# Nanobody replacements against nitrate reductase

The target is nitrate reductase from Cyanobacteriota, possibly a single domain of it.

Target sequence: MDFFSRTNLKADSAKVKQIKTWLTETLSLDETVTISLNQLTCHEPGCPPIETAIVIMEEAPKQYKIHKSIAEIERTDIEQLIEQ

Starting nanobody (numbered sequentially, like the target): QVQLQESGGGLVQPGSSLRLSCAASGFTFDDYAMHWVRQAPGKGPEWVSIIFPDGGLTNYATSVKGRFSISRDNPSKTLYLQMNSLRPEDSAVYYCARADAYDPGTRVYRNTLDYRGQGTQVTVSS

Backbone model:
């Protein structure tokens, strides 16, 4: 058990794999690219309380923001990144 | 316990440079990617940069790319952020954060970036 044993780690891992797949398909990325999913809390009035910054590590640095936690991200959120 | 302590901030004029440091303890620093995050008054937190455990791969927010450089010294357990050509919009409290989990099979870092220290204030004004 790693340091995430107190959480629903297996569900998180499955969601992470889904997000990676959706990103590589939607953005036509090589499957070997490294992606960082960075969940941040927003404390401003009127700001969503949780955001996820998606960082593509290789080649031209690209980043995206989704105003959802990692667990709440769905395929349509990823598909809409093309319009950013 | 994981402890991260930022330093090196200050009040500077536009165009100046600063180097931030982050002293890490309570974990095996060499095994983790590290991040910088910043938060300006009245704004949400903003991811700034990431560096891999061996220092071989880095990335930056678009707003700072070309001006900021992240680095690490694993023997001294210290993370750095070199900030050049500073602008008023760079004013914020800067925090370092440790990456949570890496899955080598998918090559994904999954992070909840809790800024754990007091941070270090950077103020850029004329």
């Amino acid at each position: 058990m790693d340091f995430f044993s107190r959480t629903n780690l297996k569900a998180d891992s499955a969601k992470v794999k889904q997000i990676k797949t959706w990103l590589t398909e939607t953005l036509s990325l090589d499957e070997t690219v490294t992606i960082s999913l960075n969940q941040l809390t927003c404390h401003e009035p009127g700001c969503p309380p949780i955001e996820t910054a998606i960082v593509i590590m290789e080649e031209a640095p690209k980043q995206y923001k989704i105003h959802k936690s990692i667990a709440e991200i769905e395929r349509t959120d990823i598909e809409q990144l093309i319009e950013q | 316990q994981v402890q991260l302590q930022e330093s090196g901030g200050g009040l500077v004029q536009p165009g100046s440079s600063l180097r931030l440091s982050c002293a890490a303890s309570g974990f095996t620093f060499d095994d983790y990617a590290m991040h910088w995050v910043r938060q300006a008054p009245g704004k949400g937190p903003e991811w700034v940069s990431i560096i891999f455990p061996d220092g071989g791969l880095t990335n930056y927010a678009t707003s700072v790319k070309g001006r900021f450089s992240i680095s690490r010294d694993n023997p001294s357990k210290t993370l750095y952020l070199q900030m050049n050509s500073l602008r008023p919009e760079d004013s914020a409290v800067y925090y370092c954060a440790r990456a949570d989990a890496y899955d080598p099979g998918t090559r994904v870092y999954r992070n909840t970036l809790d800024y754990r220290g007091q941070g270090t204030q950077v103020t850029v004004s004329s």

All structures and binding effects here come from computation rather than experiment.

## Trial 1

What happens when the binder takes D to M at position 100 and N to Y at position 111? Within CDR3, D100 grazes target F4, while N111 hydrogen-bonds to target S36 and N38 and pairs backbones with L37 and Q39.

Result: A predicted loss, so the starting design remains the current lead. The complex cannot be modelled reliably, and neither replacement can be blamed alone.

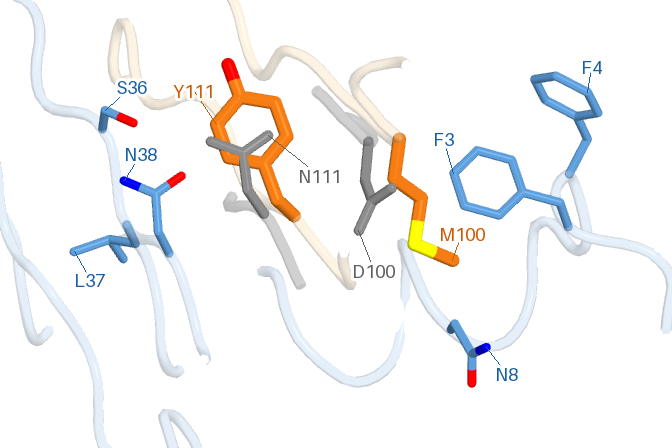
N to Y at position 111 and D to M at position 100, old side chains gray and new orange, with target residues including F4, S36 and N38 in blue. These views use one predicted model apiece and draw its polar contacts as dashes; the discussion ignores those that don't recur across predictions.

## Trial 2

How does A to D at position 101 fare? This CDR3 alanine makes no lasting contact with the target.

Result: The design scores above the current lead and takes its place. D101 makes no lasting contact either, so contacts leave the gain unexplained.

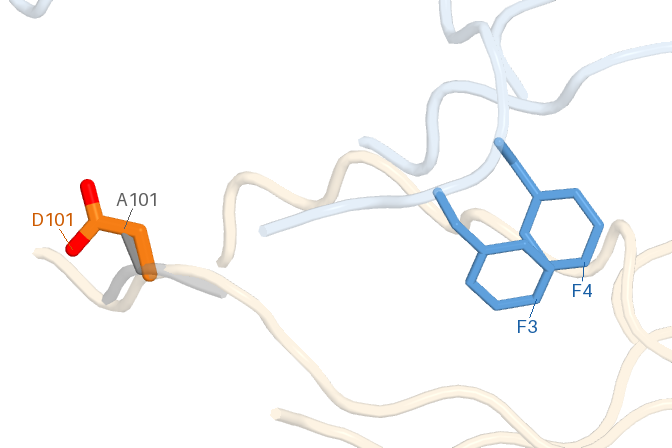
A to D at position 101, with target F3 and F4.

## Trial 3

What does R to T at position 107 do? In CDR3, R107 rests on target T32 and pairs backbones with I35.

Result: It is predicted to be harmful. T107 keeps the pairing and hydrogen-bonds to target K20 and the V33 backbone, which may not compensate for the lost T32 packing.

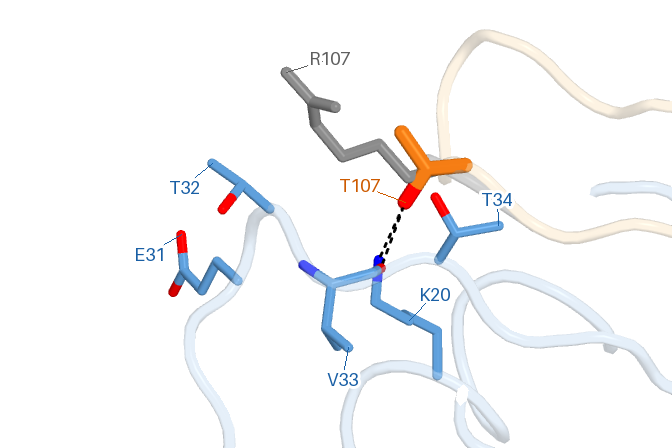
R to T at position 107, with target K20, T32 and V33.

## Trial 4

What follows from V to W at position 108 with Y to A at position 115, both in CDR3? V108 nestles among target V16, K20, I35 and L37, while Y115 brushes target T41 and C42.

Result: The pair scores below the current lead and yields no reliable structure. Tryptophan may be too bulky, though its effect is not isolated.

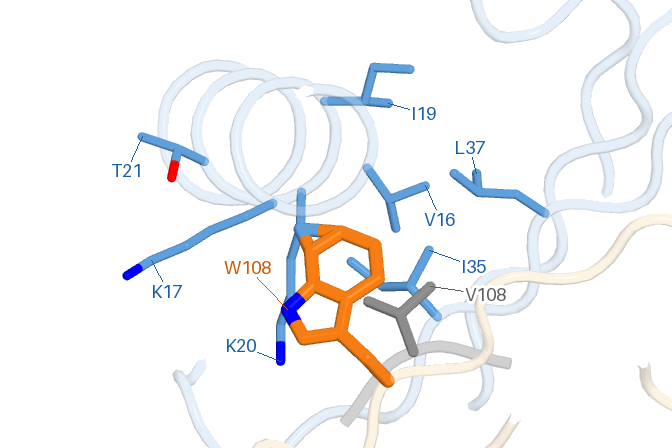
V to W at position 108, with target V16, K20, I35 and L37.

## Trial 5

What about V to L at position 108? The valine touches both a target helix (V16, K20) and a strand (I35, L37).

Result: This brings a predicted loss. L108 only grazes target I35, although binder R107 gains contact with target T34. The longer side chain probably fits this site less well.

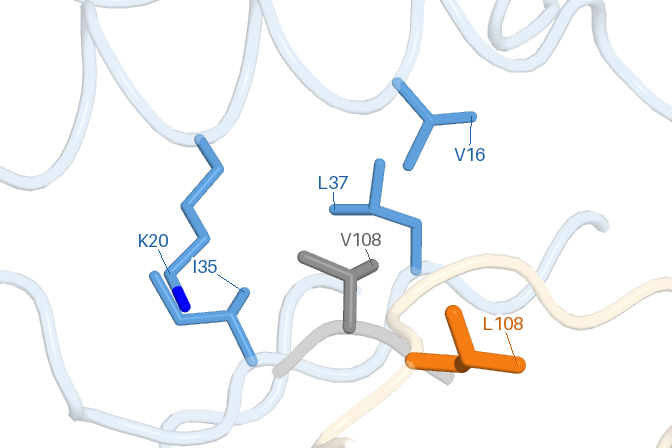
V to L at position 108, with target V16, K20, I35 and L37.

## Trial 6

How does V to F at position 108 compare? An aromatic ring replaces the valine lying against target V16, K20, I35 and L37.

Result: It scores below the current lead. F108 keeps those partners and new contacts form elsewhere, but others disappear, including binder T106 with target K17 and binder W47 with target Q63. Accommodating the ring may disturb the wider interface.

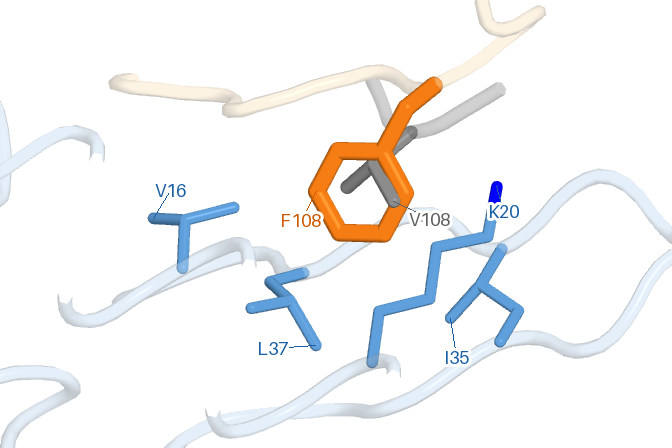
V to F at position 108, with target V16, K20, I35 and L37.

## Trial 7

What comes of F to L at position 52 with R to V at position 110? F52, in CDR2, leans on target M57. R110, in CDR3, touches target A11 and V16 and hydrogen-bonds to the A11 backbone.

Result: A large predicted gain, and both replacements enter the current lead. L52 still meets target M57, and V110 retains only target V16. Smaller nonpolar side chains may suit these hydrophobic partners, but the credit cannot be divided.

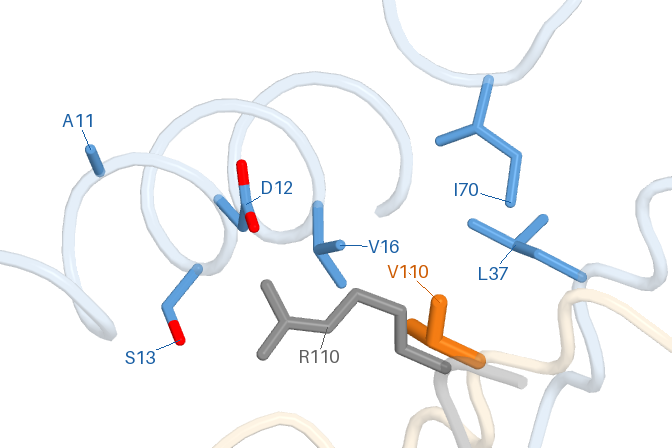
R to V at position 110, with target A11, V16, L37 and I70.

## Trial 8

What is the effect of N to W at position 111? N111 hydrogen-bonds to target S36 and N38 and pairs backbones with L37 and Q39.

Result: It is predicted to be very harmful. W111 keeps the pairing but trades the other hydrogen bonds for packing against target N38 and L40. Binder L113 loses its hold on target Q39 and L40, which suggests crowding.

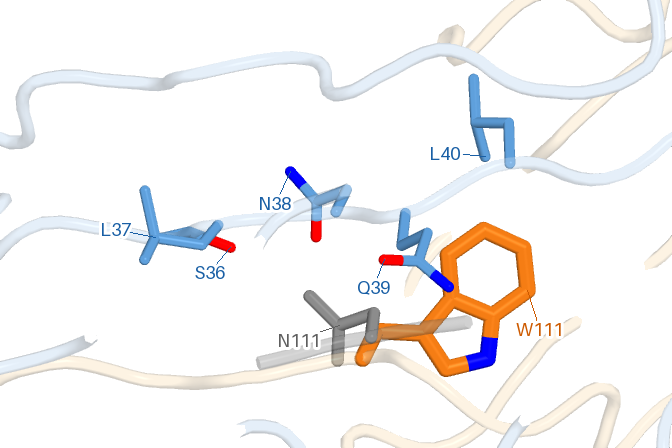
N to W at position 111, with target S36 through L40.

## Trial 9

How does T to L at position 112 fare? This CDR3 threonine just reaches target Q39.

Result: The design scores below the current lead. L112 settles against target L9 and Q39, while binder N59 loses target M57. The local packing may come at a cost elsewhere.

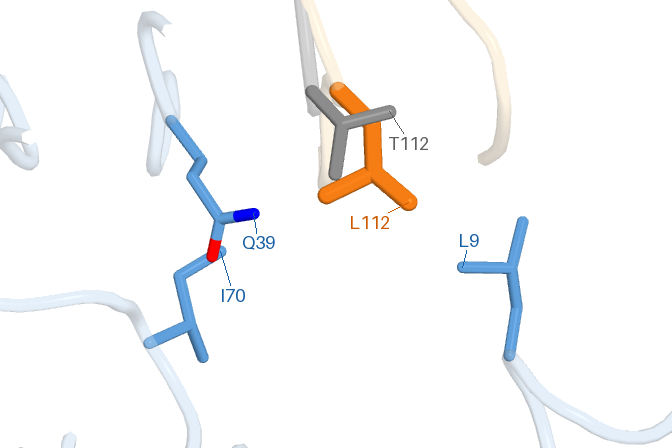
T to L at position 112, with target L9, Q39 and I70.

## Trial 10

And T to V at position 112? Valine resembles the threonine that brushes target Q39, with a methyl in place of the hydroxyl.

Result: A predicted loss, although V112 makes fuller contact with target Q39. Since both nonpolar replacements lose, threonine's polarity may matter.

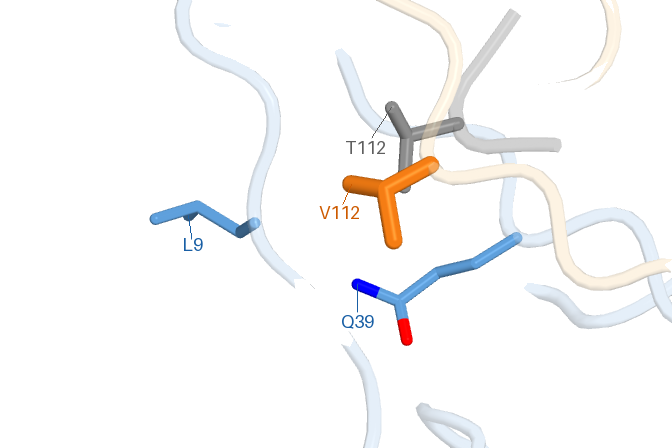
T to V at position 112, with target L9 and Q39.

## Trial 11

What does L to K at position 57 do? In CDR2, binder L57 lies against target M57.

Result: It is predicted to be helpful and joins the current lead. K57 has no persistent target contact, and binder L113 loses its backbone bond to target Q39. These changes do not account for the gain.

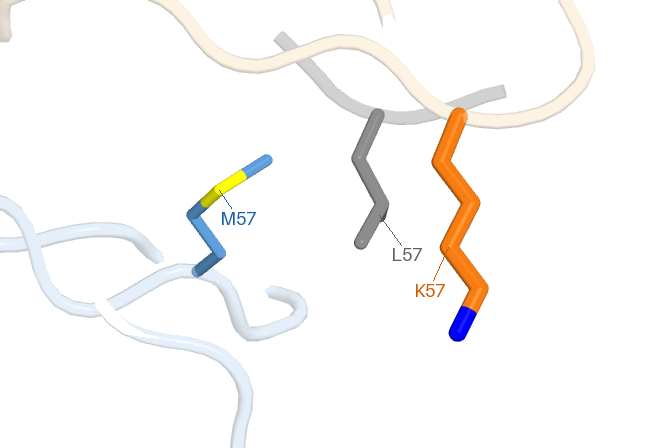
L to K at position 57, with target M57.

## Trial 12

What happens with Y to W at position 109? This CDR3 tyrosine covers target T34 and S36 and pairs backbones with I35 and L37.

Result: The replacement is predicted to be harmless but no improvement, so it is not kept. W109 loses target T34 but retains S36 and the pairing, while binder D100 gains a salt bridge to target K10. Either ring seems to fit.

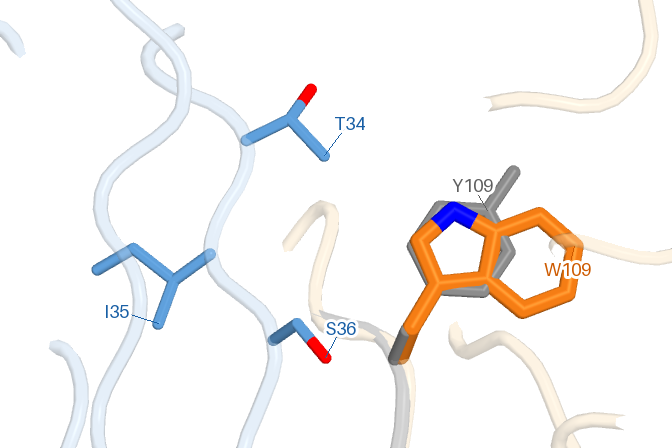
Y to W at position 109, with target T34, I35 and S36.

## Trial 13

How does V to Y at position 108 compare? The valine occupies the largely nonpolar site formed by target V16, K20, I35 and L37.

Result: It scores far below the current lead. Y108 keeps these contacts and hydrogen-bonds to the target V16 backbone, but binder T106 loses target K17. Excess size is again the likely problem, perhaps worsened by burying a hydroxyl.

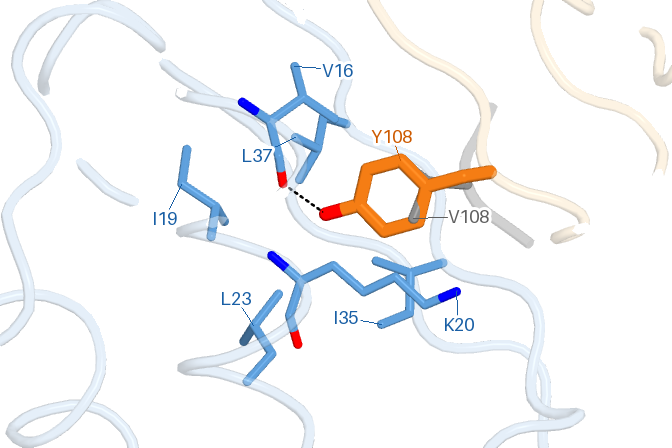
V to Y at position 108, with target V16, K20, I35 and L37.

## Trial 14

What follows from L to Y at position 52 with N to S at position 59? Both CDR2 residues touch target M57, and N59 also meets target P61.

Result: A large predicted loss. Y52 merely skims target T34 and M57, and S59 skims P61. The binder shifts, its framework W47 leaving target N38 and bonding to Q63. Looser packing around M57 may be responsible, through either replacement or both.

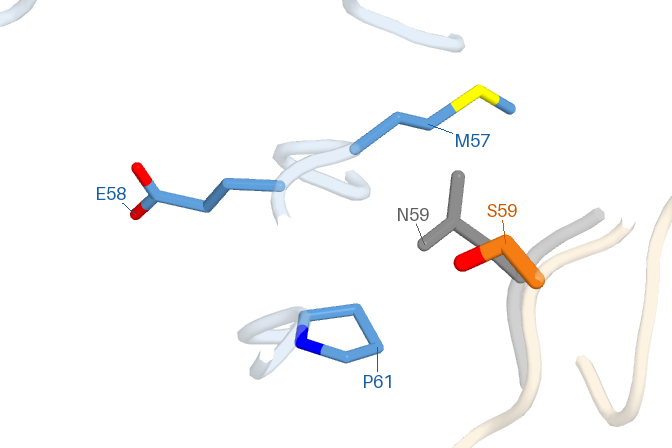
N to S at position 59, with target M57, E58 and P61.

## Trial 15

What about N to L at position 59 alone? Leucine is a nonpolar counterpart to the asparagine beside target M57 and P61.

Result: This is predicted to be very harmful. L59 keeps both partners and adds target V55, yet the binder shifts and its W47 again loses target N38. Asparagine may help set the binding orientation.

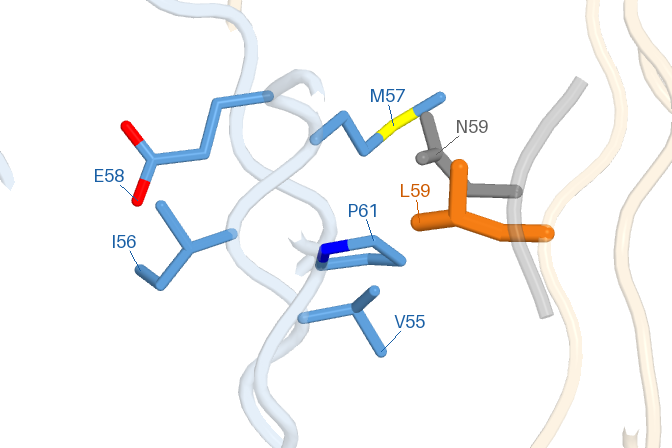
N to L at position 59, with target V55, M57 and P61.

## Trial 16

What comes of L to E at position 52 with R to Q at position 107? L52 contacts target M57, while R107 touches target T32 and pairs backbones with I35.

Result: The pair scores far below the current lead. Q107 preserves arginine's contacts, but E52 hardly reaches target M57, which binder Y109 now touches. A charge beside methionine is a plausible cause, though neither replacement is tested alone.

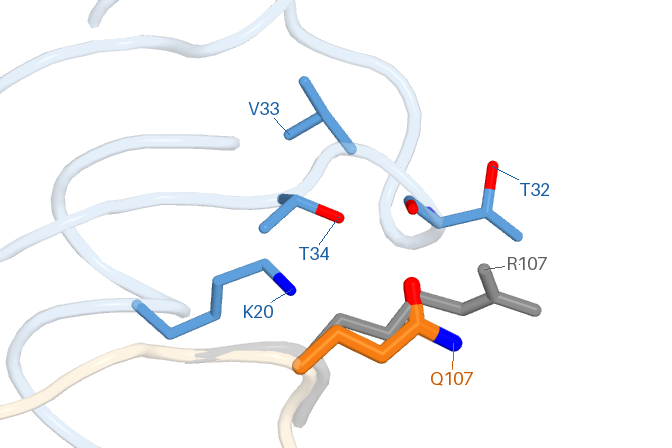
R to Q at position 107, with target K20, T32 and T34.

## Trial 17

How does V to I at position 110 fare? In the current lead, V110 lightly touches target V16, L37 and I70.

Result: The outcome is a predicted loss. I110 sits more firmly against target V16, so the contacts offer no clear explanation.

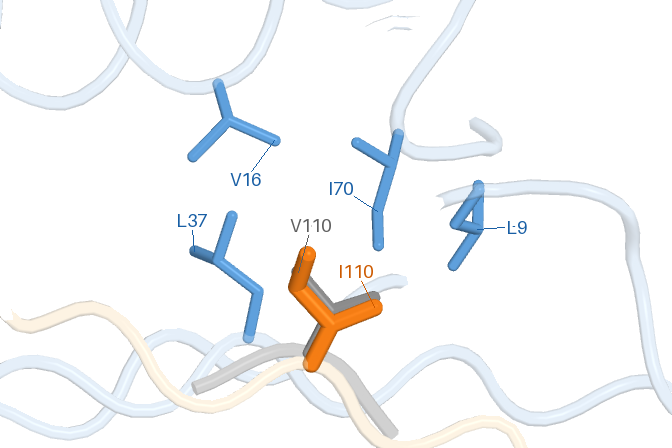
V to I at position 110, with target V16, L37 and I70.

## Trial 18

What does N to L at position 111 do? In the current lead, N111 rests against target N38 and pairs backbones with L37 and Q39.

Result: It is predicted to be harmful. L111 keeps these contacts, and binder D101 gains a salt bridge to target K10. The contacts reveal no cause, though a small polar residue may be a better neighbor for target N38.

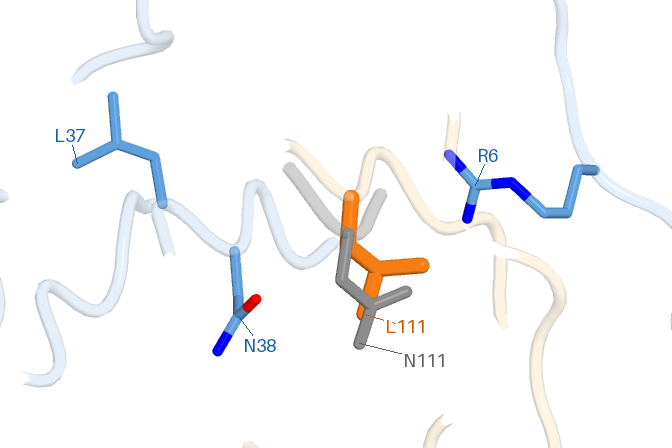
N to L at position 111, with target R6, L37 and N38.

## The final design

The best design comes from trial 11 and scores far above the start. It carries F to L at position 52, L to K at position 57, A to D at position 101 and R to V at position 110.

Final sequence: QVQLQESGGGLVQPGSSLRLSCAASGFTFDDYAMHWVRQAPGKGPEWVSIILPDGGKTNYATSVKGRFSISRDNPSKTLYLQMNSLRPEDSAVYYCARADDYDPGTRVYVNTLDYRGQGTQVTVSS

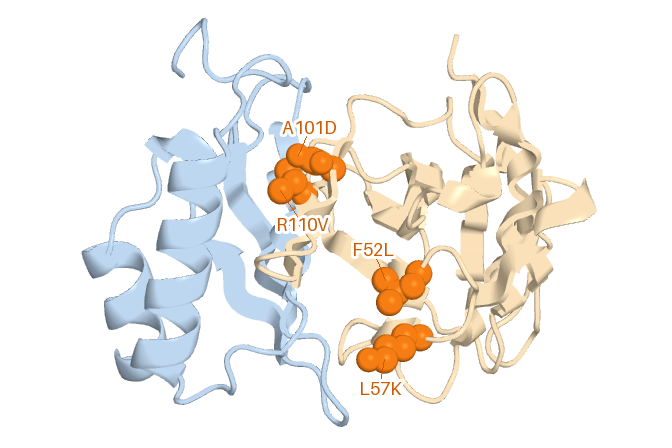
The final complex, with the target pale blue, the binder pale orange and the replaced side chains as orange spheres.

## What this target wants

The predictions favor a CDR3 running alongside a target strand, with binder R107, Y109 and N111 pairing backbones with target I35, L37 and Q39. Binder position 108 does best with compact valine between the target's helix and strand, and 111 with small, polar asparagine. Position 109 accepts tyrosine or tryptophan. Arginine is preferred to threonine at 107, and valine to isoleucine at 110.

A second patch gathers binder I50, L52 and N59 around target M57, while framework P45 and W47 cover target L40 and V55. The predictions favor asparagine at binder position 59, and leucine at 52 together with valine at 110. Charged binder residues K57 and D101 are also favored, despite lacking steady contacts.

The models argue against enlarging binder position 108, putting large or nonpolar residues at 111, making 59 or 112 nonpolar and, less certainly, placing tyrosine or glutamate at 52. Added contacts alone are a poor guide to predicted binding here.